Side-chain changes in a minibinder against a DUF1553 protein

The surface covered by this binder was mostly helical, with a patch of leucine and valine side chains beside a cluster of charged residues. It belonged to a DUF1553 domain-containing protein from an Acidobacteriota bacterium.

The target sequence, possibly one domain of that protein: MQALNLLNDPVFFEAAQGLAMRILSEKKGGTADRIRYGFELCTSRPPDSDEIQRLTLYFNRQRDSLKSEPNAVPAMFPNRIDGTDPVDAAAWTGVSSVLLNLDEFITRE

The starting minibinder, 72 residues long: SVQHARKEMLEFLVPVFELRVLRMSPEKAREAKRRIAAIQSRMERAAASGRLTAEMLRELAEAQQSIIEELQ

Predicted starting complex, target first:
């Protein structure tokens, strides 16, 4: 119940957008490098290979979904980042939502 | 569409649970996977056929939370 309630909370959604912006602006490597960065920000430890794989799979699913629903892209991530595909930026909001749910302080409610 | 939104919620809930299970001991992880398997399969089939309901999503989220609280 808690994870589903947070997904519909506009404050939580804004935090996910903020984390996505931080990951995109502060880390320039590939998807795995960005997952490591965001994961460490949320959990204070590095992810293992299974965690990277699961999060990479989710990122790719989000990209595919957003490609098929282009009107959802600005709703997920309304900002522009030079050099970043808007679909990718929106997918990082989705990944950031999952990462924030791993932070026990945020999910304790 | 409503079904698209519900599919997105399902696709969010599954990886959140899987990542929490990866942090359990191997014995507890096996039990967690065993307990969630039938419910999750049913939700995935309902999503694929356009029959996913809000009640099903609540059922899954509650089962996930119960498992995490009991085995963590």
């Amino acid at each position: 119940m808690q994870a589903l309630n947070l997904l519909n909370d506009p404050v939580f959604f804004e935090a996910a957008q903020g984390l996505a912006m931080r990951i995109l602006s502060e880390k320039k490597g590939g998807t795995a490098d960005r997952i490591r960065y965001g994961f460490e920000l949320c959990t204070s430890r590095p992810p293992d290979s299974d965690e990277i794989q699961r999060l990479t799979l989710y990122f790719n699913r989000q990209r595919d979904s957003l490609k098929s629903e282009p009107n959802a892209v600005p709703a997920m991530f309304p900002n522009r980042i030079d050099g970043t595909d808007p679909v990718d930026a929106a997918a990082w909001t989705g990944v950031s939502s999952v990462l924030l749910n791993l932070d026990e302080f945020i999910t304790r409610e | 569409s409503v079904q698209h939104a519900r599919k997105e919620m399902l696709e969010f809930l599954v990886p959140v649970f899987e990542l929490r299970v990866l942090r359990m001991s191997p014995e507890k992880a096996r039990e967690a996977k065993r307990r969630i398997a039938a419910i999750q399969s049913r939700m995935e089939r309902a999503a694929a056929s356009g029959r996913l309901t809000a009640e099903m999503l609540r059922e899954l989220a509650e089962a996930q939370q119960s498992i995490i609280e009991e085995l963590q």

All the structures and binding effects described here were computed, and none was measured.

At the start, the binder's first helix made most of the contacts. Its M9, F12 and V16 lay on a patch formed largely by target L4, L7 and V98, while its E18, L19, L22 and R23 faced the charged region around target E51 and R54. The third helix touched the target's N-terminal end. Each mutant was built from, and compared with, the best design up to that point, which we will call the reference.

1. The first mutant combined R23→Y with A61→S, and it scored below the starting design. Binder R23 had rested against target R45 despite their like charges, and binder A61 against target L4. The mutant could not be placed on the target with confidence, so its contacts offered no explanation.

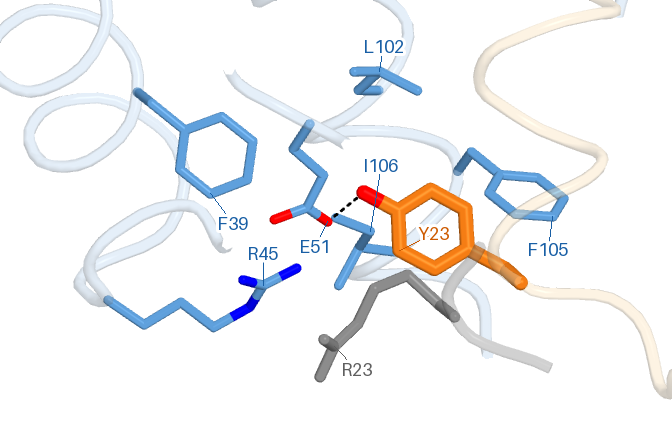
R23→Y near target R45, E51 and F105, with the old side chain gray, the new one orange and target residues blue. Only one of the repeated predictions is pictured each time, with dashes for its possible hydrogen bonds; the text follows the consensus of the predictions, so the two can differ.

2. Next came H4→F with F12→M, and predicted affinity rose. Binder position 4 moved its contact from target E69 to A72. The methionine kept target L7, S97 and V98 and exchanged A3 for N101. Elsewhere, binder R23 gained salt bridges to target D48 and E51, while binder E8 lost its hydrogen bond to target S65. Neither change could be credited alone, and both entered the new reference.

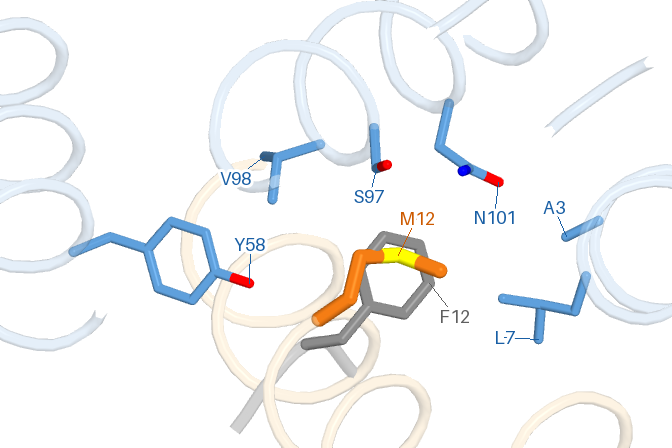
F12→M among target L7, S97, V98 and N101.

3. Together, R20→W and R58→Y were predicted to diminish binding. The tryptophan lay against target L102, F105 and I106, but gave up the arginine's hydrogen bond to the backbone of target N101. The tyrosine settled onto target L4, which its predecessor had only grazed. The added nonpolar contact may not have repaid the lost hydrogen bond, and the reference stayed.

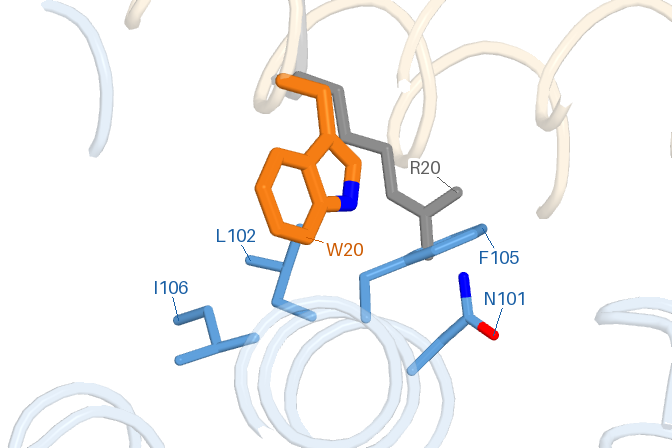
R20→W beside target N101, L102, F105 and I106.

4. With E8→Q and the reversal M12→F, predicted affinity rose sharply. The glutamine formed a hydrogen bond to target Q62, which the glutamate had hardly reached, and the restored ring regained target A3. Binder F4 and E11 also engaged target S65, and binder M9 met target L4, although binder R23 lost both salt bridges. Fuller packing and a better polar partner may both have helped. This mutant became the reference.

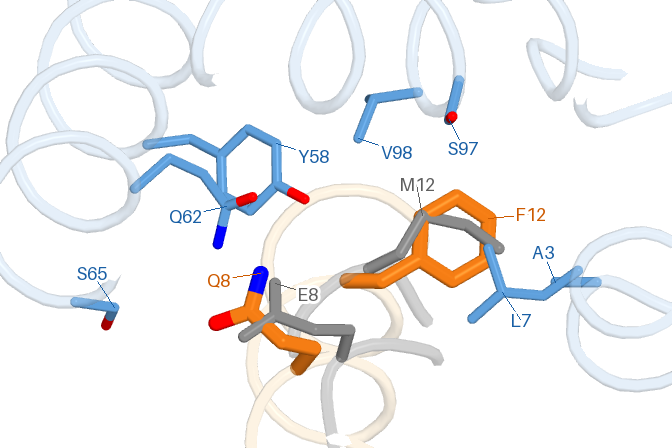
M12→F and E8→Q with target A3, L7, Q62 and V98.

5. The mutant carrying E11→I and F12→W was expected to be a much weaker binder. The isoleucine touched target Y58 and Q62 but could not replace the glutamate's hydrogen bonds to target Q62 and S65. The tryptophan kept the old ring's neighbours and also reached the target's own F12. Crowding by the larger ring, lost polar contacts, or both could have been responsible.

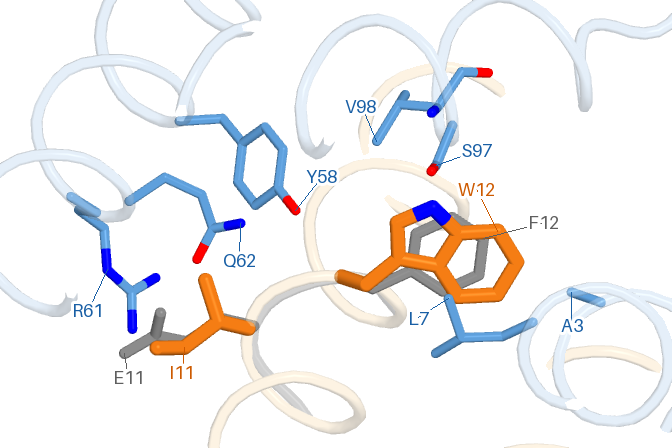
F12→W and E11→I with target L7, Y58, Q62 and V98.

6. Pairing F4→R with R20→K gave a mutant that scored far below the reference. Binder F4 had spread across target S65, E69 and A72, whereas arginine held only E69, with a salt bridge. At binder position 20, a salt bridge to target D103 gave way to a hydrogen bond with the backbone of target N101. Binder Q8 and E11 lost their hydrogen bonds too, suggesting that this end of the helix had loosened.

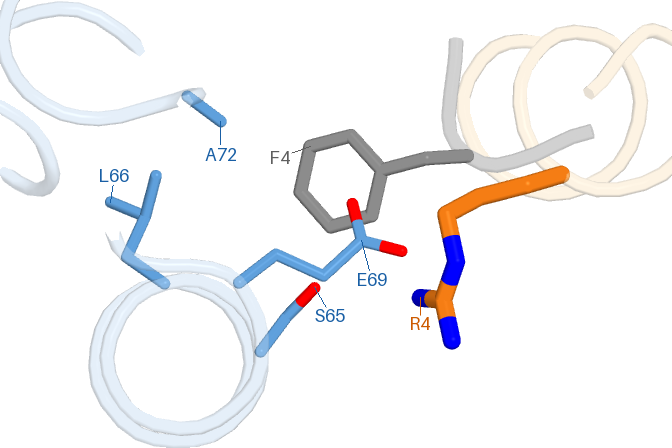
F4→R beside target S65, E69 and A72.

7. Predicted affinity fell steeply with R23→H and L57→K. The histidine removed a like-charge encounter with target R45 and hydrogen-bonded to target D48, while the lysine only brushed target L4 and N8. Locally that looked reasonable, but the whole binder shifted, and its F4 and E11 lost contacts around target S65. That displacement may have outweighed any local benefit.

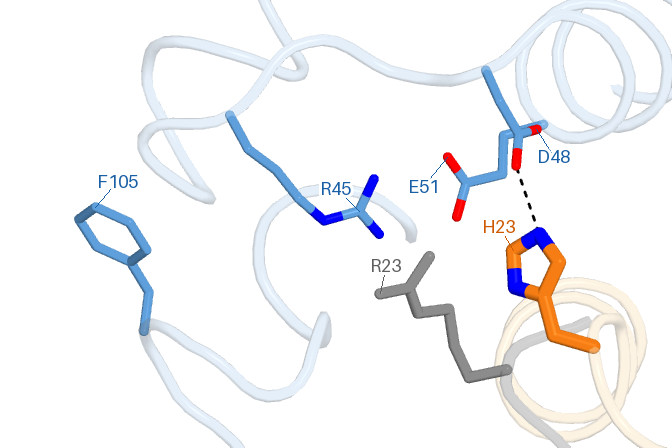
R23→H among target R45, D48 and E51.

8. The changes R20→S and L22→S were predicted to diminish binding greatly. Binder R20 had formed a salt bridge with target D103, and binder L22 had leaned on target D50 and E51. Serine was probably too short for either role, but no reliable model of the complex emerged to support that reading.

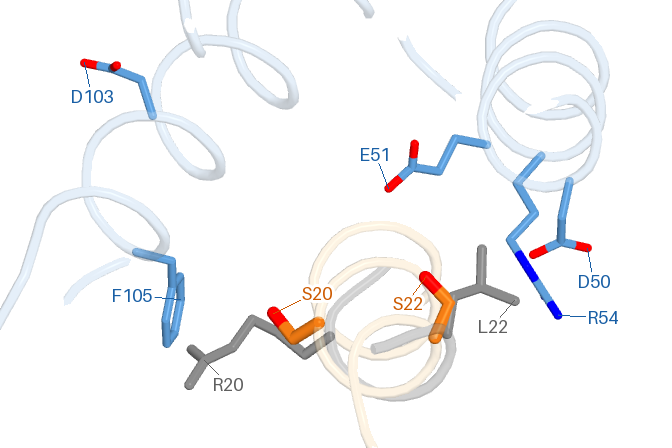
L22→S and R20→S with target D50, E51 and D103.

9. The single change Q8→T scored far below the reference. The threonine lost the hydrogen bond to target Q62 and made only glancing contact with it and with target M76. Farther along, binder P15 left target V98, and binder R20 lost its salt bridge to target D103. A short, beta-branched side chain probably reached Q62 poorly and may also have suited the helix less well.

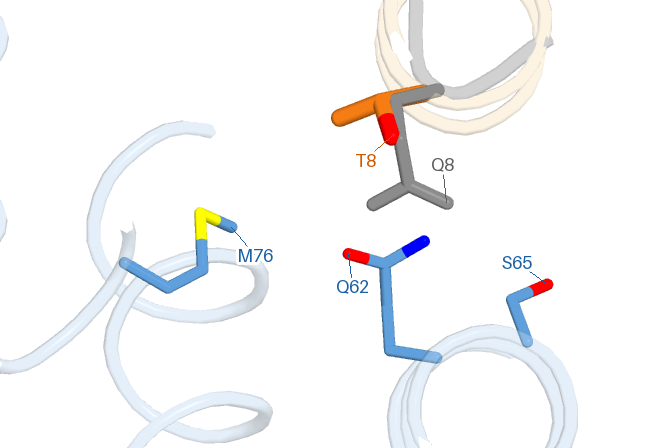
Q8→T near target Q62, S65 and M76.

10. The single change P15→A was predicted to boost binding greatly. Alanine kept the contact with target Y58 but not with V98. Binder L19 gained target R54, while binder E11 lost its hydrogen bond to target S65. These small exchanges hardly explained so large an effect. Proline lacks the backbone amide hydrogen that a helix uses, so its removal plausibly steadied the first helix. The reference now carried A15.

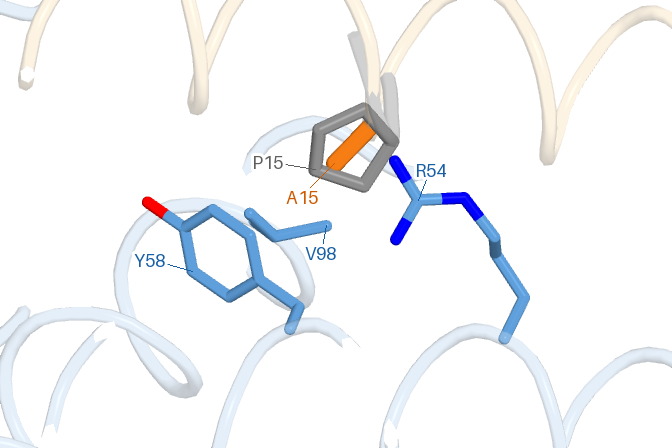
P15→A beside target R54, Y58 and V98.

11. With M9→I and Q65→E, predicted affinity stayed about level. The isoleucine held target L7 but let go of L4, and the glutamate hydrogen-bonded to the backbone of target M1, where the glutamine had merely skimmed target Q2. The effects were either small or mutually cancelling, and neither change was kept.

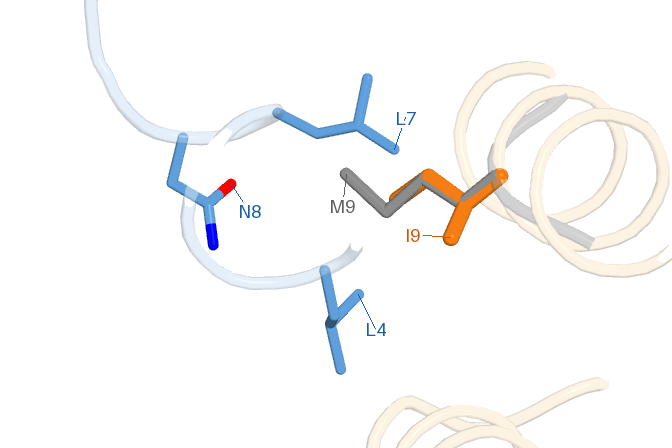
M9→I with target L4, L7 and N8.

12. Introducing A15→W and L57→W produced what was expected to be a far weaker binder. Binder W15 reached beyond target Y58 to R54, L57 and R61, and binder W57 lay on target L4. However, binder M9 and L13 came off target L4, and binder E18 no longer rested against target R54. The bulky rings seemed to win their contacts by displacing existing ones.

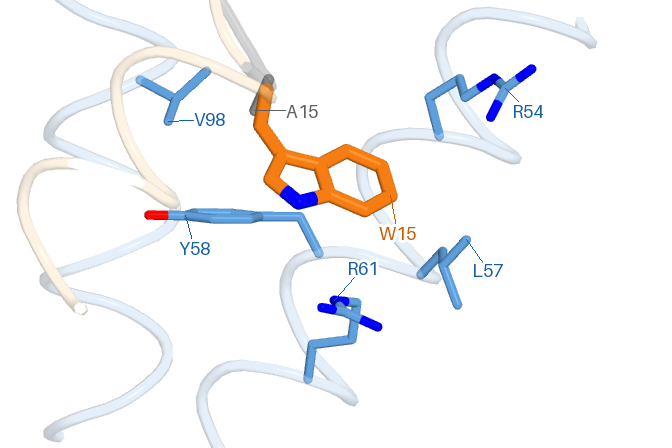
A15→W among target R54, L57, Y58 and R61.

13. When M9→I was combined with L22→F, predicted affinity fell a long way. The isoleucine again lost target L4. The phenylalanine added target D48 to the leucine's neighbours, D50 and E51, and binder K33 came near the like-charged target R54. Since M9→I had been tolerated in mutant 11, suspicion fell on the large aromatic ring in an acidic patch.

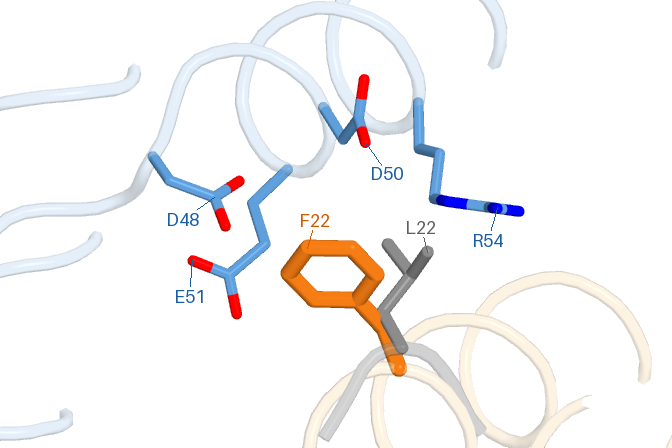
L22→F beside target D48, D50 and E51.

14. The pair A61→E and E62→K scored about the same as the reference. Binder E61 hydrogen-bonded to the backbone of target A3 and L4, a region the alanine had scarcely touched. Binder position 62 went from faint contact with target Q2 to no lasting contact. The new bonds brought no net predicted benefit, and the reference was retained.

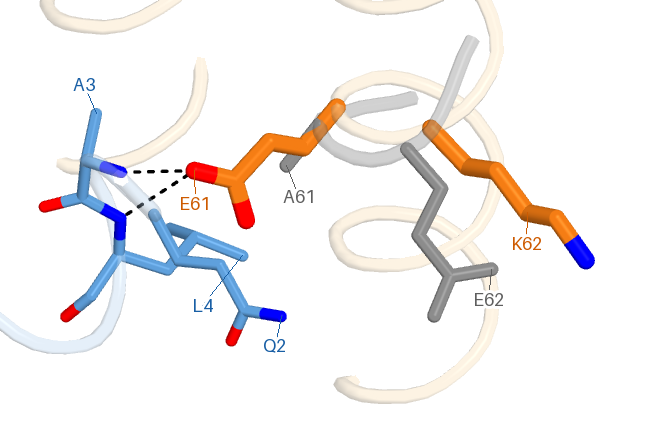
A61→E and E62→K near target Q2, A3 and L4.

15. The changes F4→M and V14→Y left predicted binding essentially unchanged. Methionine only grazed target S65 and E69, where the ring had rested, and the tyrosine made as little contact with target R54 as the valine had. New contacts elsewhere, including a hydrogen bond from binder Q8 to target S65, may have compensated. Neither change went forward.

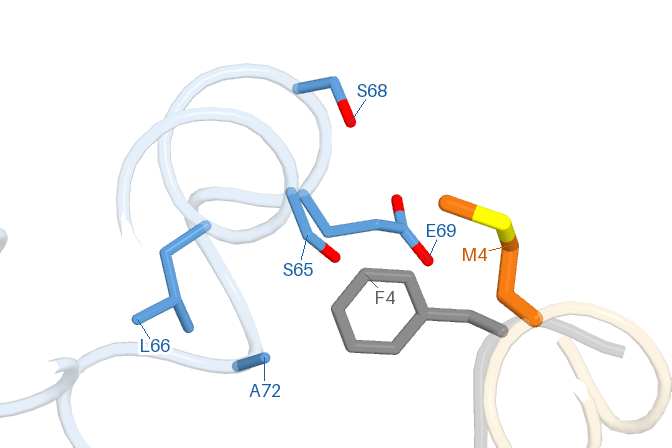
F4→M beside target S65, E69 and A72.

16. A mutant with A15→D and R23→K scored far below the reference. The aspartate formed a salt bridge with target R54, but binder E18 lost its own bridge to that residue. The lysine stayed near target R45 and switched its salt bridge from target D48 to E104. Competition for R54, or the cost of pressing a charge against target Y58, could have contributed.

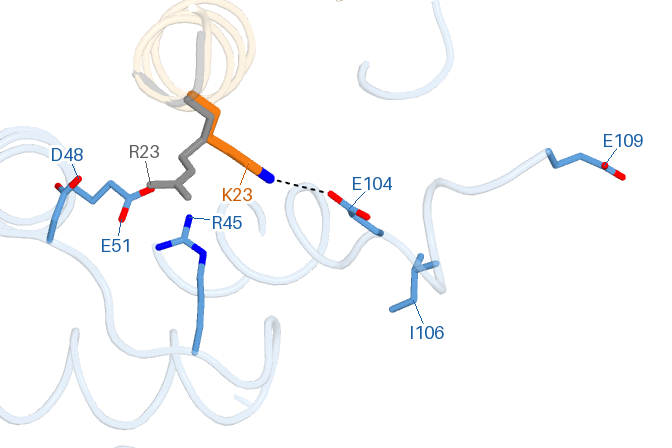
R23→K among target R45, D48 and E104.

17. Combining A15→Q with V16→L was predicted to diminish binding. The glutamine kept target Y58 and added a hydrogen bond to target R54. The leucine kept target N101 but lost V98, and binder L13 slipped off target L4. Larger side chains may have disturbed the close fit in the middle of the helix, though their effects were not separated.

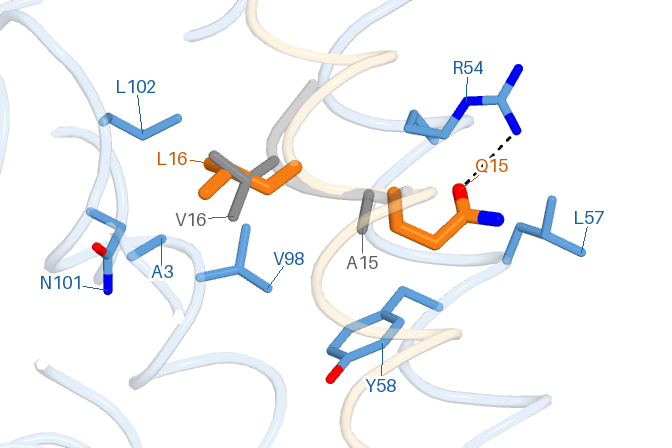
V16→L and A15→Q with target R54, Y58, V98 and N101.

18. On its own, M9→I made little difference to predicted affinity. Binder position 9 kept target L7 but lost target L4, as did binder L13, while binder R58 and E62 picked up target L4 and M1, respectively. The change was not kept, but it strengthened the inference that L22→F had caused the drop in mutant 13.

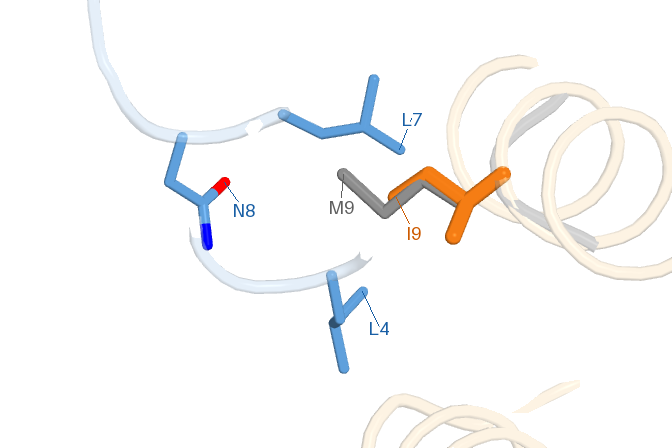
M9→I beside target L4, L7 and N8.

19. With Q8→N and A61→E, the mutant scored roughly level with the reference, which stayed in place. Asparagine preserved the hydrogen bond to target Q62 that threonine had lost, suggesting that the amide mattered more than the exact length. The glutamate bonded to the target backbone from M1 to L4, again without a net predicted gain.

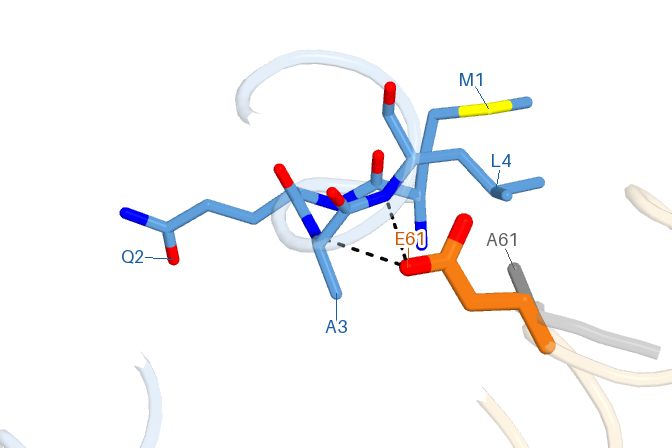
A61→E near target M1, Q2, A3 and L4.

The best design overall was mutant 10, which scored far above the start and had a confidently predicted interface. It carried H4→F, E8→Q and P15→A, with position 12 back at its original phenylalanine.

Its sequence: SVQFARKQMLEFLVAVFELRVLRMSPEKAREAKRRIAAIQSRMERAAASGRLTAEMLRELAEAQQSIIEELQ

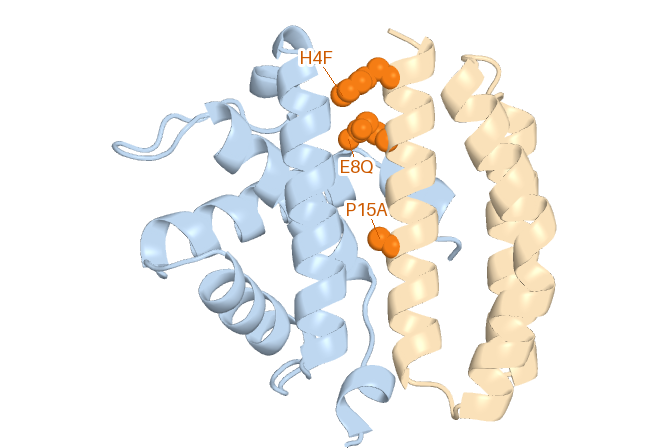
The final complex, with the target pale blue, the binder pale orange and the side chains that differ from the start as orange spheres.

So what did this target want from a binder? The predictions favored a closely fitting first helix, with the clearest evidence at binder positions 15 and 8. At 15, facing target Y58, they favored a small, helix-friendly alanine over proline, and mutants containing tryptophan, aspartate or glutamine there all scored lower, though each had a second change. At 8 they favored an amide, glutamine or asparagine, able to hydrogen-bond to target Q62, and they disfavored threonine.

The favored hydrophobic core placed binder F12 on target A3, L7 and V98, with binder V16 and L19 continuing the stripe and methionine or isoleucine at position 9. At one end, binder position 4 suited phenylalanine or methionine, and binder E11 paired with target R61. At the other, binder E18 and R23 paired with target R54 and D48, while binder L22 lay against target D50 and E51.

Mostly on the evidence of paired changes, the predictions argued against extra bulk at binder positions 12, 15, 16 and 22, against arginine at 4, and against replacing binder E11, R20, L22 or R23. New contacts from the third helix came with no predicted improvement, and added contacts often accompanied a fall in predicted affinity when the first helix lost ones it already had.